# Reshaping a nanobody against a NUDIX domain protein

The starting design is a nanobody that sits with all three CDR loops against a NUDIX domain-containing protein from Soehngenia longivitae. The structures and binding effects described here are computed, not measured.

Target: MVMIMLINYFVTAFLRYNNSFLLQKRSEEAKIAPGMWYGVGGHIESNEFQTPNVAILREIYEETGLDSNVIDSINLKYVALNYEDSIYINYIYFGSIKTNKVIANDEGDLTFVEIEEIKLKKFHPLISACLEHGINDNSNAIYTAILDVNGNTKFVEIRGEIDER

Starting nanobody: QVQLVESGGGLVQAGGSLRLSCTASGRTFGLSYSAWFRQAPGKEREFLATVFGSVEDTYYMDSVKGRFTISRDKGKNTVYLQMDSLKPEDTAVYYCTAAEDFWSKEAYWGQGTQVTVSS

Backbone model:
């Protein structure tokens, strides 16, 4: 029997402003994971599979109104992987922004959360692990982040040059 | 398709306990997210608790934390809600939900089971 396995691609941004990150809280009326927190992002569209950097900028604009003029930096930090009967790949970016003035589009409850308060919020464990790791890692390294069956996230640094020739 | 059937509801005295079950049937492979909601007469539907992922991570609303326990038996395709220290305010129709995972946008719903807590 040939098993068909779905692969789901996401982009997520953790955008820093001063000592806070721009995060979203799912509506209490959400069908899945109501009241839980996540970053800015969403599904990669079919024409974006090769350009997750384009996808994340689109999601940031759609969800927050922030465009490239107010984004100081945005860099891929994690390729996060987990398996829950489907394969999930989340390209997780860390960035910084020049403003805390955002325009919500009824998608979620946008909130600038102080770093010290992030531990008080409930996230998917892979997402919270990447956020915590990224807050404490000042390097330019990019990691794979893998959620194991025991609920621990393993970080493996990606080494080597990207060769586009 | 997936069908969810709740059971275990009924009448119970305040302070008592009740265990709800929700059994999935049909095309059930890949259902790794489960949750319980309730709806009291004249009120909006209220999320209560969820269990998800291969590590069975859980999350509870404050109103039921410490009193209700969600659990899952994947071998039986069944999710449970153990309800202890029941109060008249817990009277409602209880619904289970299921989805492939935490990131799903749509969920399957059961038809509901009535829980009535008498004073």
């Amino acid at each position: 029997m040939v098993m068909i396995m779905l692969i789901n691609y996401f982009v997520t941004a953790f955008l820093r402003y001063n000592n806070s990150f721009l995060l979203q809280k799912r509506s209490e009326e959400a069908k899945i994971a109501p009241g839980m927190w996540y970053g800015v992002g969403g599904h990669i569209e079919s024409n974006e599979f090769q350009t997750p950097n384009v996808a994340i900028l689109r999601e940031i604009y759609e969800e927050t109104g922030l465009d490239s003029n107010v984004i100081d930096s945005i860099n891929l930090k994690y390729v996060a992987l987990n398996y829950e009967d489907s394969i999930y790949i989340n390209y997780i970016y860390f960035g910084s922004i020049k403003t805390n003035k955002v325009i919500a589009n009824d998608e979620g409850d946008l909130t600038f959360v102080e770093i010290e308060e992030i531990k008080l919020k409930k996230f998917h464990p892979l997402i919270s692990a990447c956020l915590e790791h990224g807050i404490n890692d000042n390097s330019n390294a990019i990691y794979t982040a893998i959620l194991d069956v025991n609920g621990n996230t393993k970080f493996v640094e990606i080494r080597g040059e990207i060769d586009e020739r | 398709q997936v069908q969810l059937v709740e059971s275990g509801g009924g009448l119970v005295q305040a302070g008592g306990s009740l265990r709800l079950s929700c059994t999935a049937s049909g095309r059930t492979f890949g259902l790794s997210y489960s949750a319980w909601f309730r709806q009291a007469p004249g009120k909006e539907r209220e999320f209560l608790a969820t269990v998800f992922g291969s590590v069975e991570d859980t999350y509870y609303m404050d109103s039921v934390k410490g009193r209700f326990t969600i659990s899952r038996d994947k071998g039986k395709n069944t999710v449970y809600l153990q309800m202890d220290s029941l109060k008249p305010e817990d009277t409602a129709v209880y619904y289970c939900t299921a989805a492939e995972d935490f990131w799903s946008k749509e969920a399957y719903w059961g038809q509901g089971t009535q829980v009535t807590v008498s004073s």

Numbering runs sequentially along each chain, not by an antibody scheme. The nanobody's Y33, F47, A99 and A107 gather around the target's I32–P34 loop. From CDR3, F102 and W103 reach target H124, with F102 also against A33 and M36, and W103 against F10. CDR2 stretches from target M36 and K122 past P125 to V149 and G151. Each round mutates the best design so far, the reference, and is compared with it.

## Round 1: S104->P

S104->P is predicted to bind far worse. The CDR3 serine only grazes target I32, yet the variant has no reliable pose. Proline may restrict the backbone in a way this loop cannot accommodate.

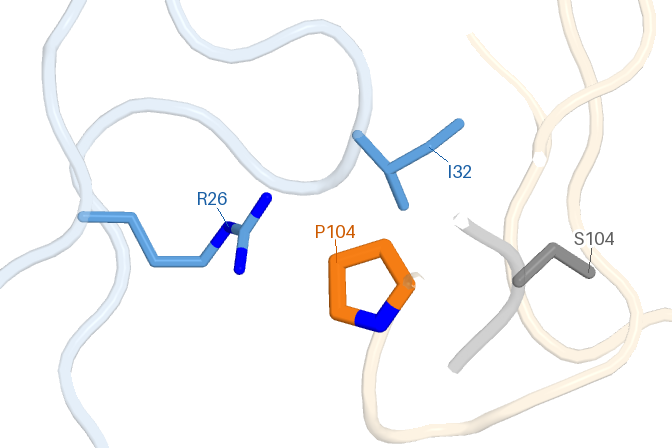
S104->P near target R26 and I32, with the old side chain gray, the new one orange and target residues blue. In every panel, a dashed line is a polar contact in that particular model; only those that persist from model to model count as bonds in the text.

## Round 2: L31->I + G53->P

L31->I + G53->P scores about level with the reference and is not kept. Both positions remain peripheral, near target E84. The nanobody's G30 swaps its backbone hydrogen bond from target D85 to Y88, and S54 bonds to target N82, but F102 and W103 leave target H124. Gains and losses may cancel.

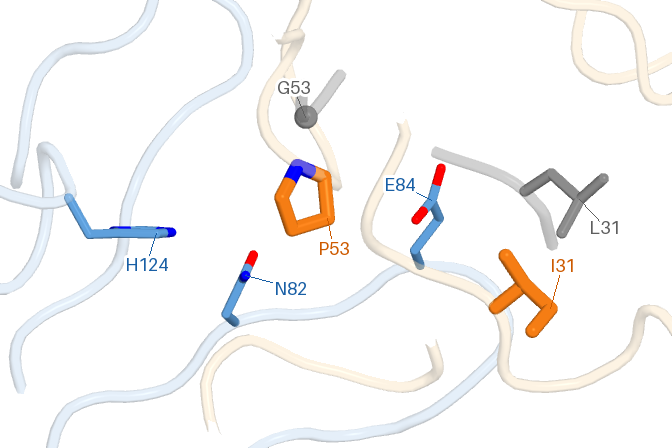
L31->I + G53->P with target N82, E84 and H124.

## Round 3: A99->Y

A99->Y is predicted to impair binding severely. The alanine's methyl rests on target I32, and with tyrosine the nanobody cannot be placed with confidence. There is probably no room for a ring.

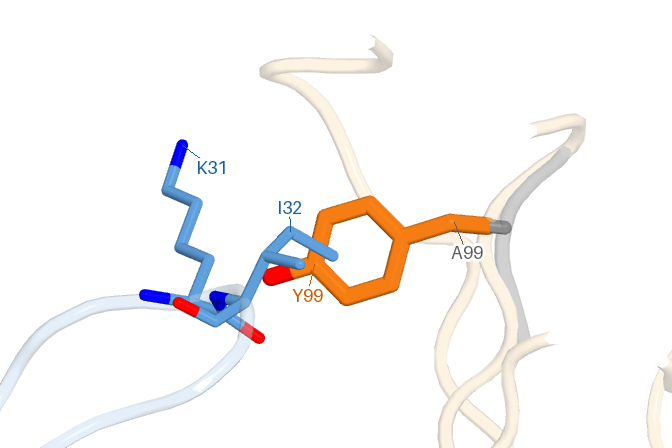
A99->Y laid onto the reference pose, beside target K31 and I32.

## Round 4: L31->N + V55->E

L31->N + V55->E scores far below the reference. L31 only brushes target D85, whereas V55 lies against target V149 and G151; the variant finds no convincing fit. Putting a carboxylate on that small nonpolar patch is a plausible cause, though neither mutation is tested alone.

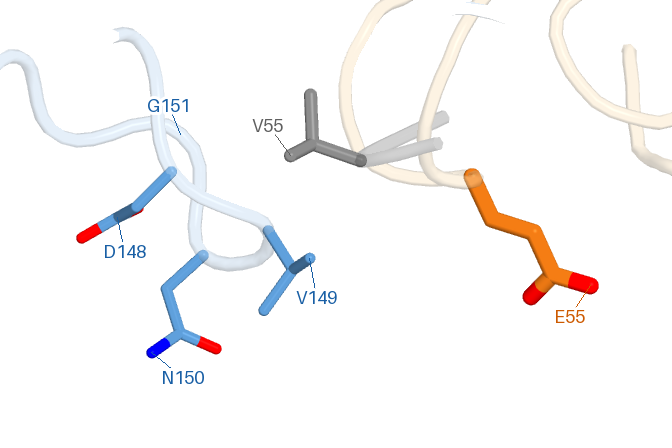
V55->E laid onto the reference pose, with target D148, V149, N150 and G151.

## Round 5: D57->F

D57->F is predicted to bind better and becomes the reference. This CDR2 position gives up a salt bridge to target K122 and lays a ring across P125, L147 and G151. Covering that hydrophobic surface probably repays more than an ion pair competing with water. Framework R72 and K74 also gain salt bridges to target E84.

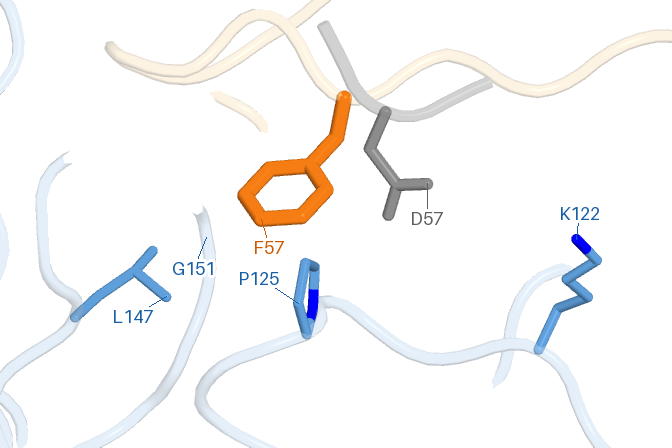
D57->F among target K122, P125, L147 and G151.

## Round 6: D101->H

D101->H scores above the reference and is carried forward. Both side chains lean on target Y88, which the nanobody's W103 now reaches too. Imidazole may suit this aromatic neighbourhood better than a carboxylate, enough to offset losses that include R72's salt bridge and E100's backbone hydrogen bond to target Y88.

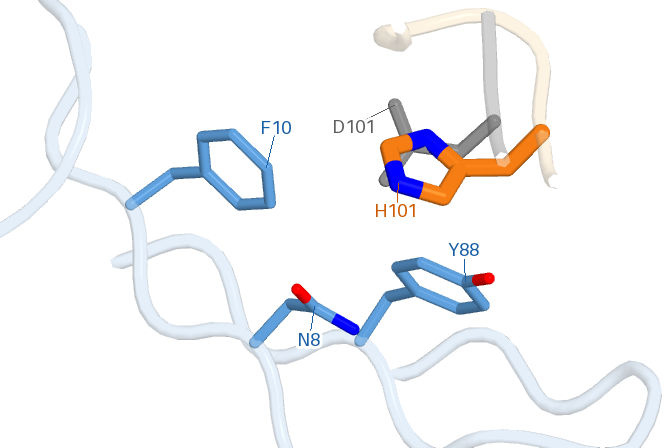
D101->H with target N8, F10 and Y88.

## Round 7: S32->N + K105->R

S32->N + K105->R is predicted to improve binding, and both mutations stay. In CDR1, serine simply touches target E84; the longer asparagine adds hydrogen bonds to the E84 backbone and to D85. The nanobody's F29 also meets target M3, while R105, like the lysine, makes only glancing contact. The amide looks the likelier contributor, but the pair cannot be separated.

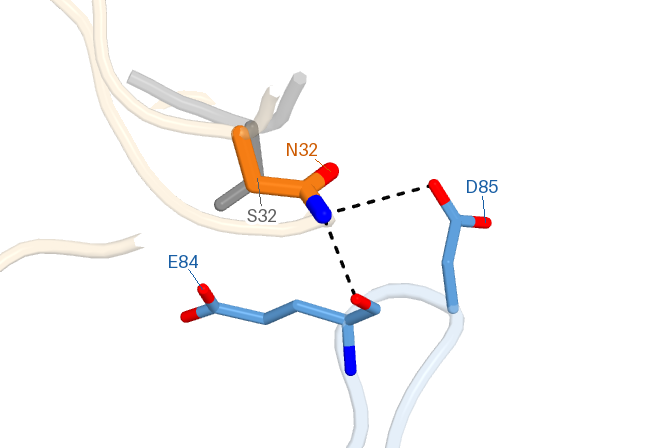
S32->N beside target E84 and D85.

## Round 8: S54->R + V55->A

With S54->R + V55->A, the nanobody is predicted to bind better, giving a new reference. Serine hardly reaches target Y83 and E84, whereas arginine lies along both and extends to V149. Position 55 shifts from target V149 and G151 to N150. A long cationic side chain plausibly suits this acidic edge, although either mutation could be responsible.

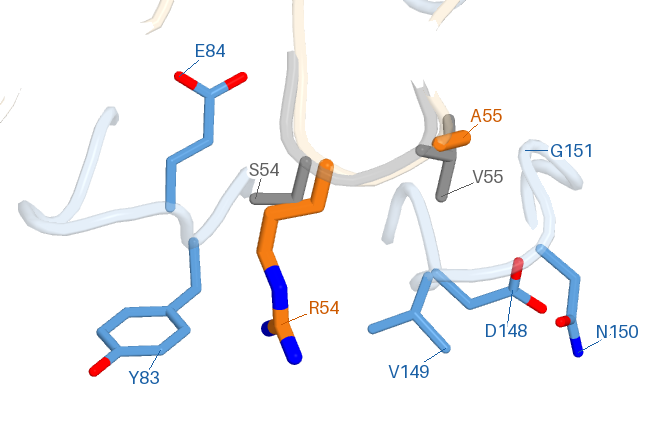
S54->R + V55->A with target Y83, E84 and D148–G151.

## Round 9: F57->Y

F57->Y scores below the reference. Tyrosine keeps target P125 and hydrogen-bonds to K122, but abandons L147 and G151. As with the original aspartate, engaging the lysine seems worth less than covering the hydrophobic patch.

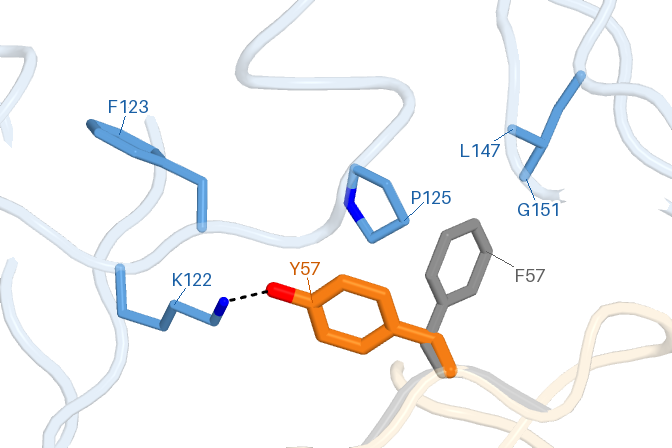
F57->Y with target K122, P125, L147 and G151.

## Round 10: F57->S + W103->Y

F57->S + W103->Y is predicted to bind worse. Serine retains only target P125, and tyrosine holds target F10 but loses H124. Elsewhere, the nanobody's A55 gains target V149 and F29 leaves target M3. Both replacements are smaller, so reduced packing at either site could explain the decline.

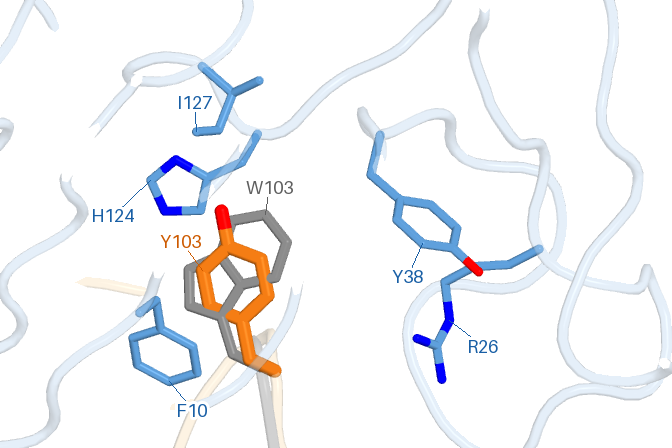
W103->Y with target F10, R26, Y38, H124 and I127.

## Round 11: Y33->D + R54->K

Y33->D + R54->K scores far below the reference. Aspartate still touches target I32 but loses the hydrogen bond to the A33 backbone. Lysine stays on target E84, adding a backbone hydrogen bond, while releasing Y83 and V149. Charge beside a hydrophobic residue and poorer CDR2 packing may both hurt, and other contacts shift as well.

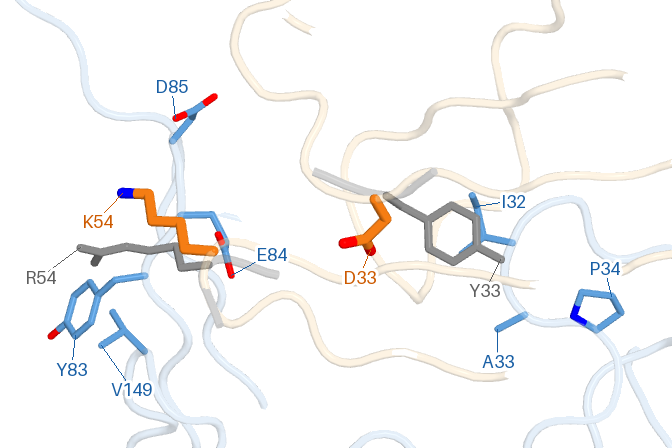
Y33->D + R54->K with target I32, A33, Y83, E84 and V149.

## Round 12: F52->Y + S104->L

F52->Y + S104->L is predicted to impair binding greatly. The ring at 52 remains on target H124 and P125, and position 104, previously just skimming target I32, gains a backbone hydrogen bond to R26. These contacts do not explain the drop.

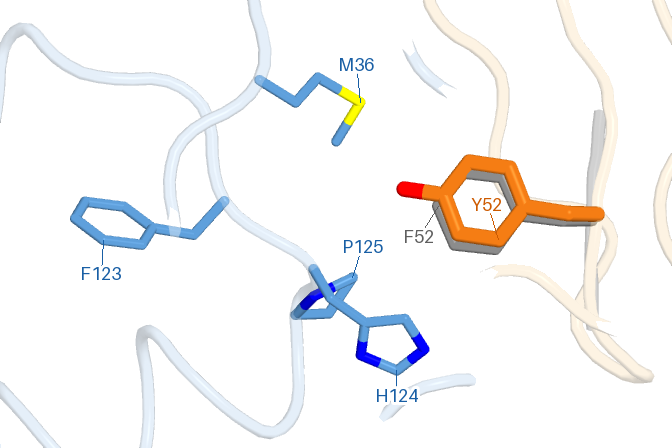
F52->Y with target M36, F123, H124 and P125.

## Round 13: W103->L

W103->L is predicted to bind much worse. Leucine reaches target F10 but not H124, and the nanobody's N32 loses its hydrogen bond to target D85. Tyrosine also loses H124 in round 10, with a milder outcome, so a broad aromatic face may matter beyond that particular contact.

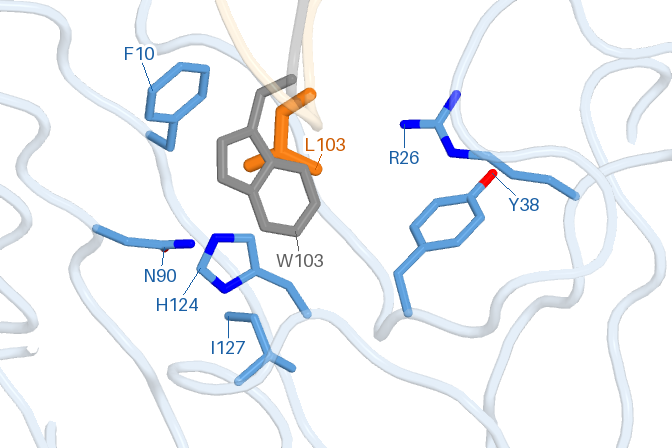
W103->L among target F10, Y38, N90, H124 and I127.

## Round 14: F29->Y + F102->G

F29->Y + F102->G scores far below the reference, and no dependable pose emerges. In the reference, F29 lies on target M3 and D85, while F102 nestles among target A33, M36 and H124 and makes a backbone hydrogen bond to R26. Glycine probably empties that site and loosens CDR3, though the hydroxyl at 29 may contribute.

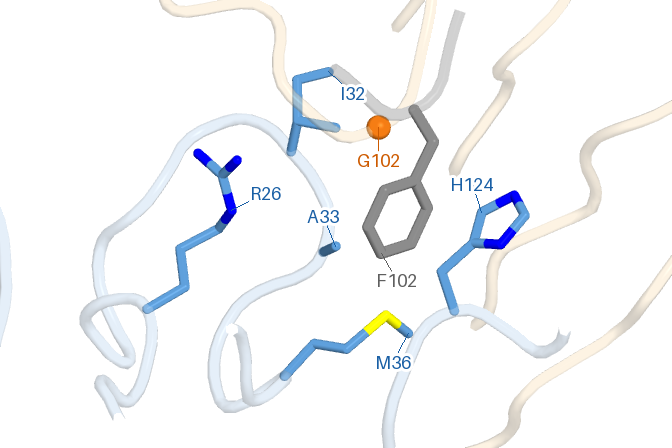
F102->G with target R26, A33, M36 and H124.

## Round 15: Y33->W + F57->A

Y33->W + F57->A is predicted to bind far worse, leaving the nanobody's placement uncertain. Tryptophan lacks the hydroxyl that suits the target's A33 backbone and may crowd I32, while alanine is probably too short to span target P125, L147 and G151. Either could account for the loss.

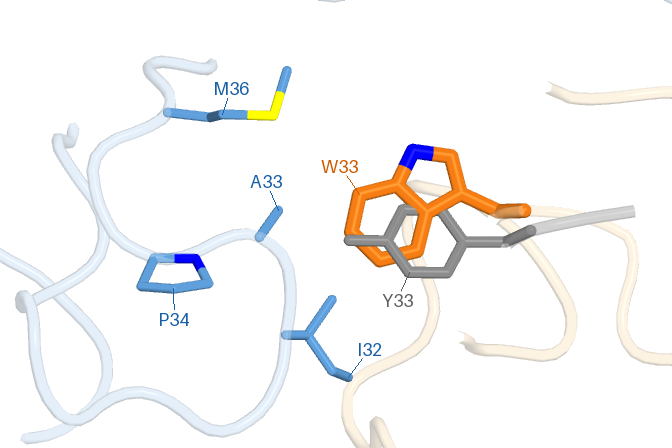
Y33->W beside target I32, A33, P34 and M36.

## Round 16: F102->R

F102->R is predicted to impair binding sharply, with no well-defined complex. Arginine offers bulk but brings charge to the site formed by target A33, M36 and H124, close to R26. This single mutation suggests that the site needs nonpolar character as well as size.

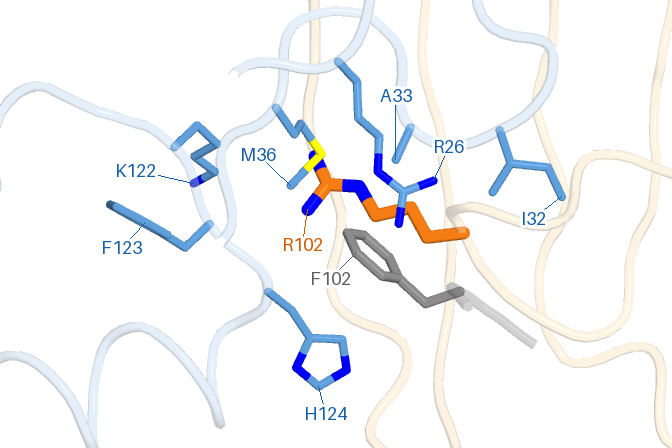
F102->R laid onto the reference pose, with target R26, A33, M36 and H124.

## The final design

The best design comes from round 8 and carries S32->N + S54->R + V55->A + D57->F + D101->H + K105->R. It is predicted to bind far better than the start, with a confidently modelled interface.

Final nanobody: QVQLVESGGGLVQAGGSLRLSCTASGRTFGLNYSAWFRQAPGKEREFLATVFGRAEFTYYMDSVKGRFTISRDKGKNTVYLQMDSLKPEDTAVYYCTAAEHFWSREAYWGQGTQVTVSS

In this complex, R105 hydrogen-bonds to target H43, and framework K74 forms a salt bridge with target D85. Framework E44 sits near target E29, a possible repulsion that remains untested.

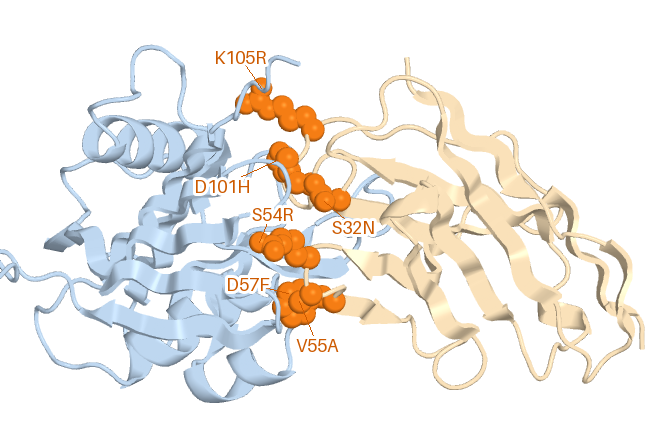
The final complex, with the target pale blue, the nanobody pale orange and mutated side chains as orange spheres.

## What this target wants

The predictions favor an aromatic core: F102 against target A33, M36 and H124, W103 across target F10 and H124, and F57 over target P125, L147 and G151. Histidine is preferred to aspartate at 101, beside target Y88. The target's I32 loop appears best served by a small residue at 99 and, less certainly, tyrosine at 33.

Along the target's acidic E84–D85 edge, the predictions favor hydrogen-bond donors and positive charge, as in N32 and R54, although these arrive paired with R105 and A55, respectively.

They argue against proline at 104, bulk at 99, leucine at 103, arginine at 102, and trading the hydrophobic contact at 57 for a polar bond to target K122. Acidic residues at 33 and 55 are also suspect, on the evidence of paired mutations only.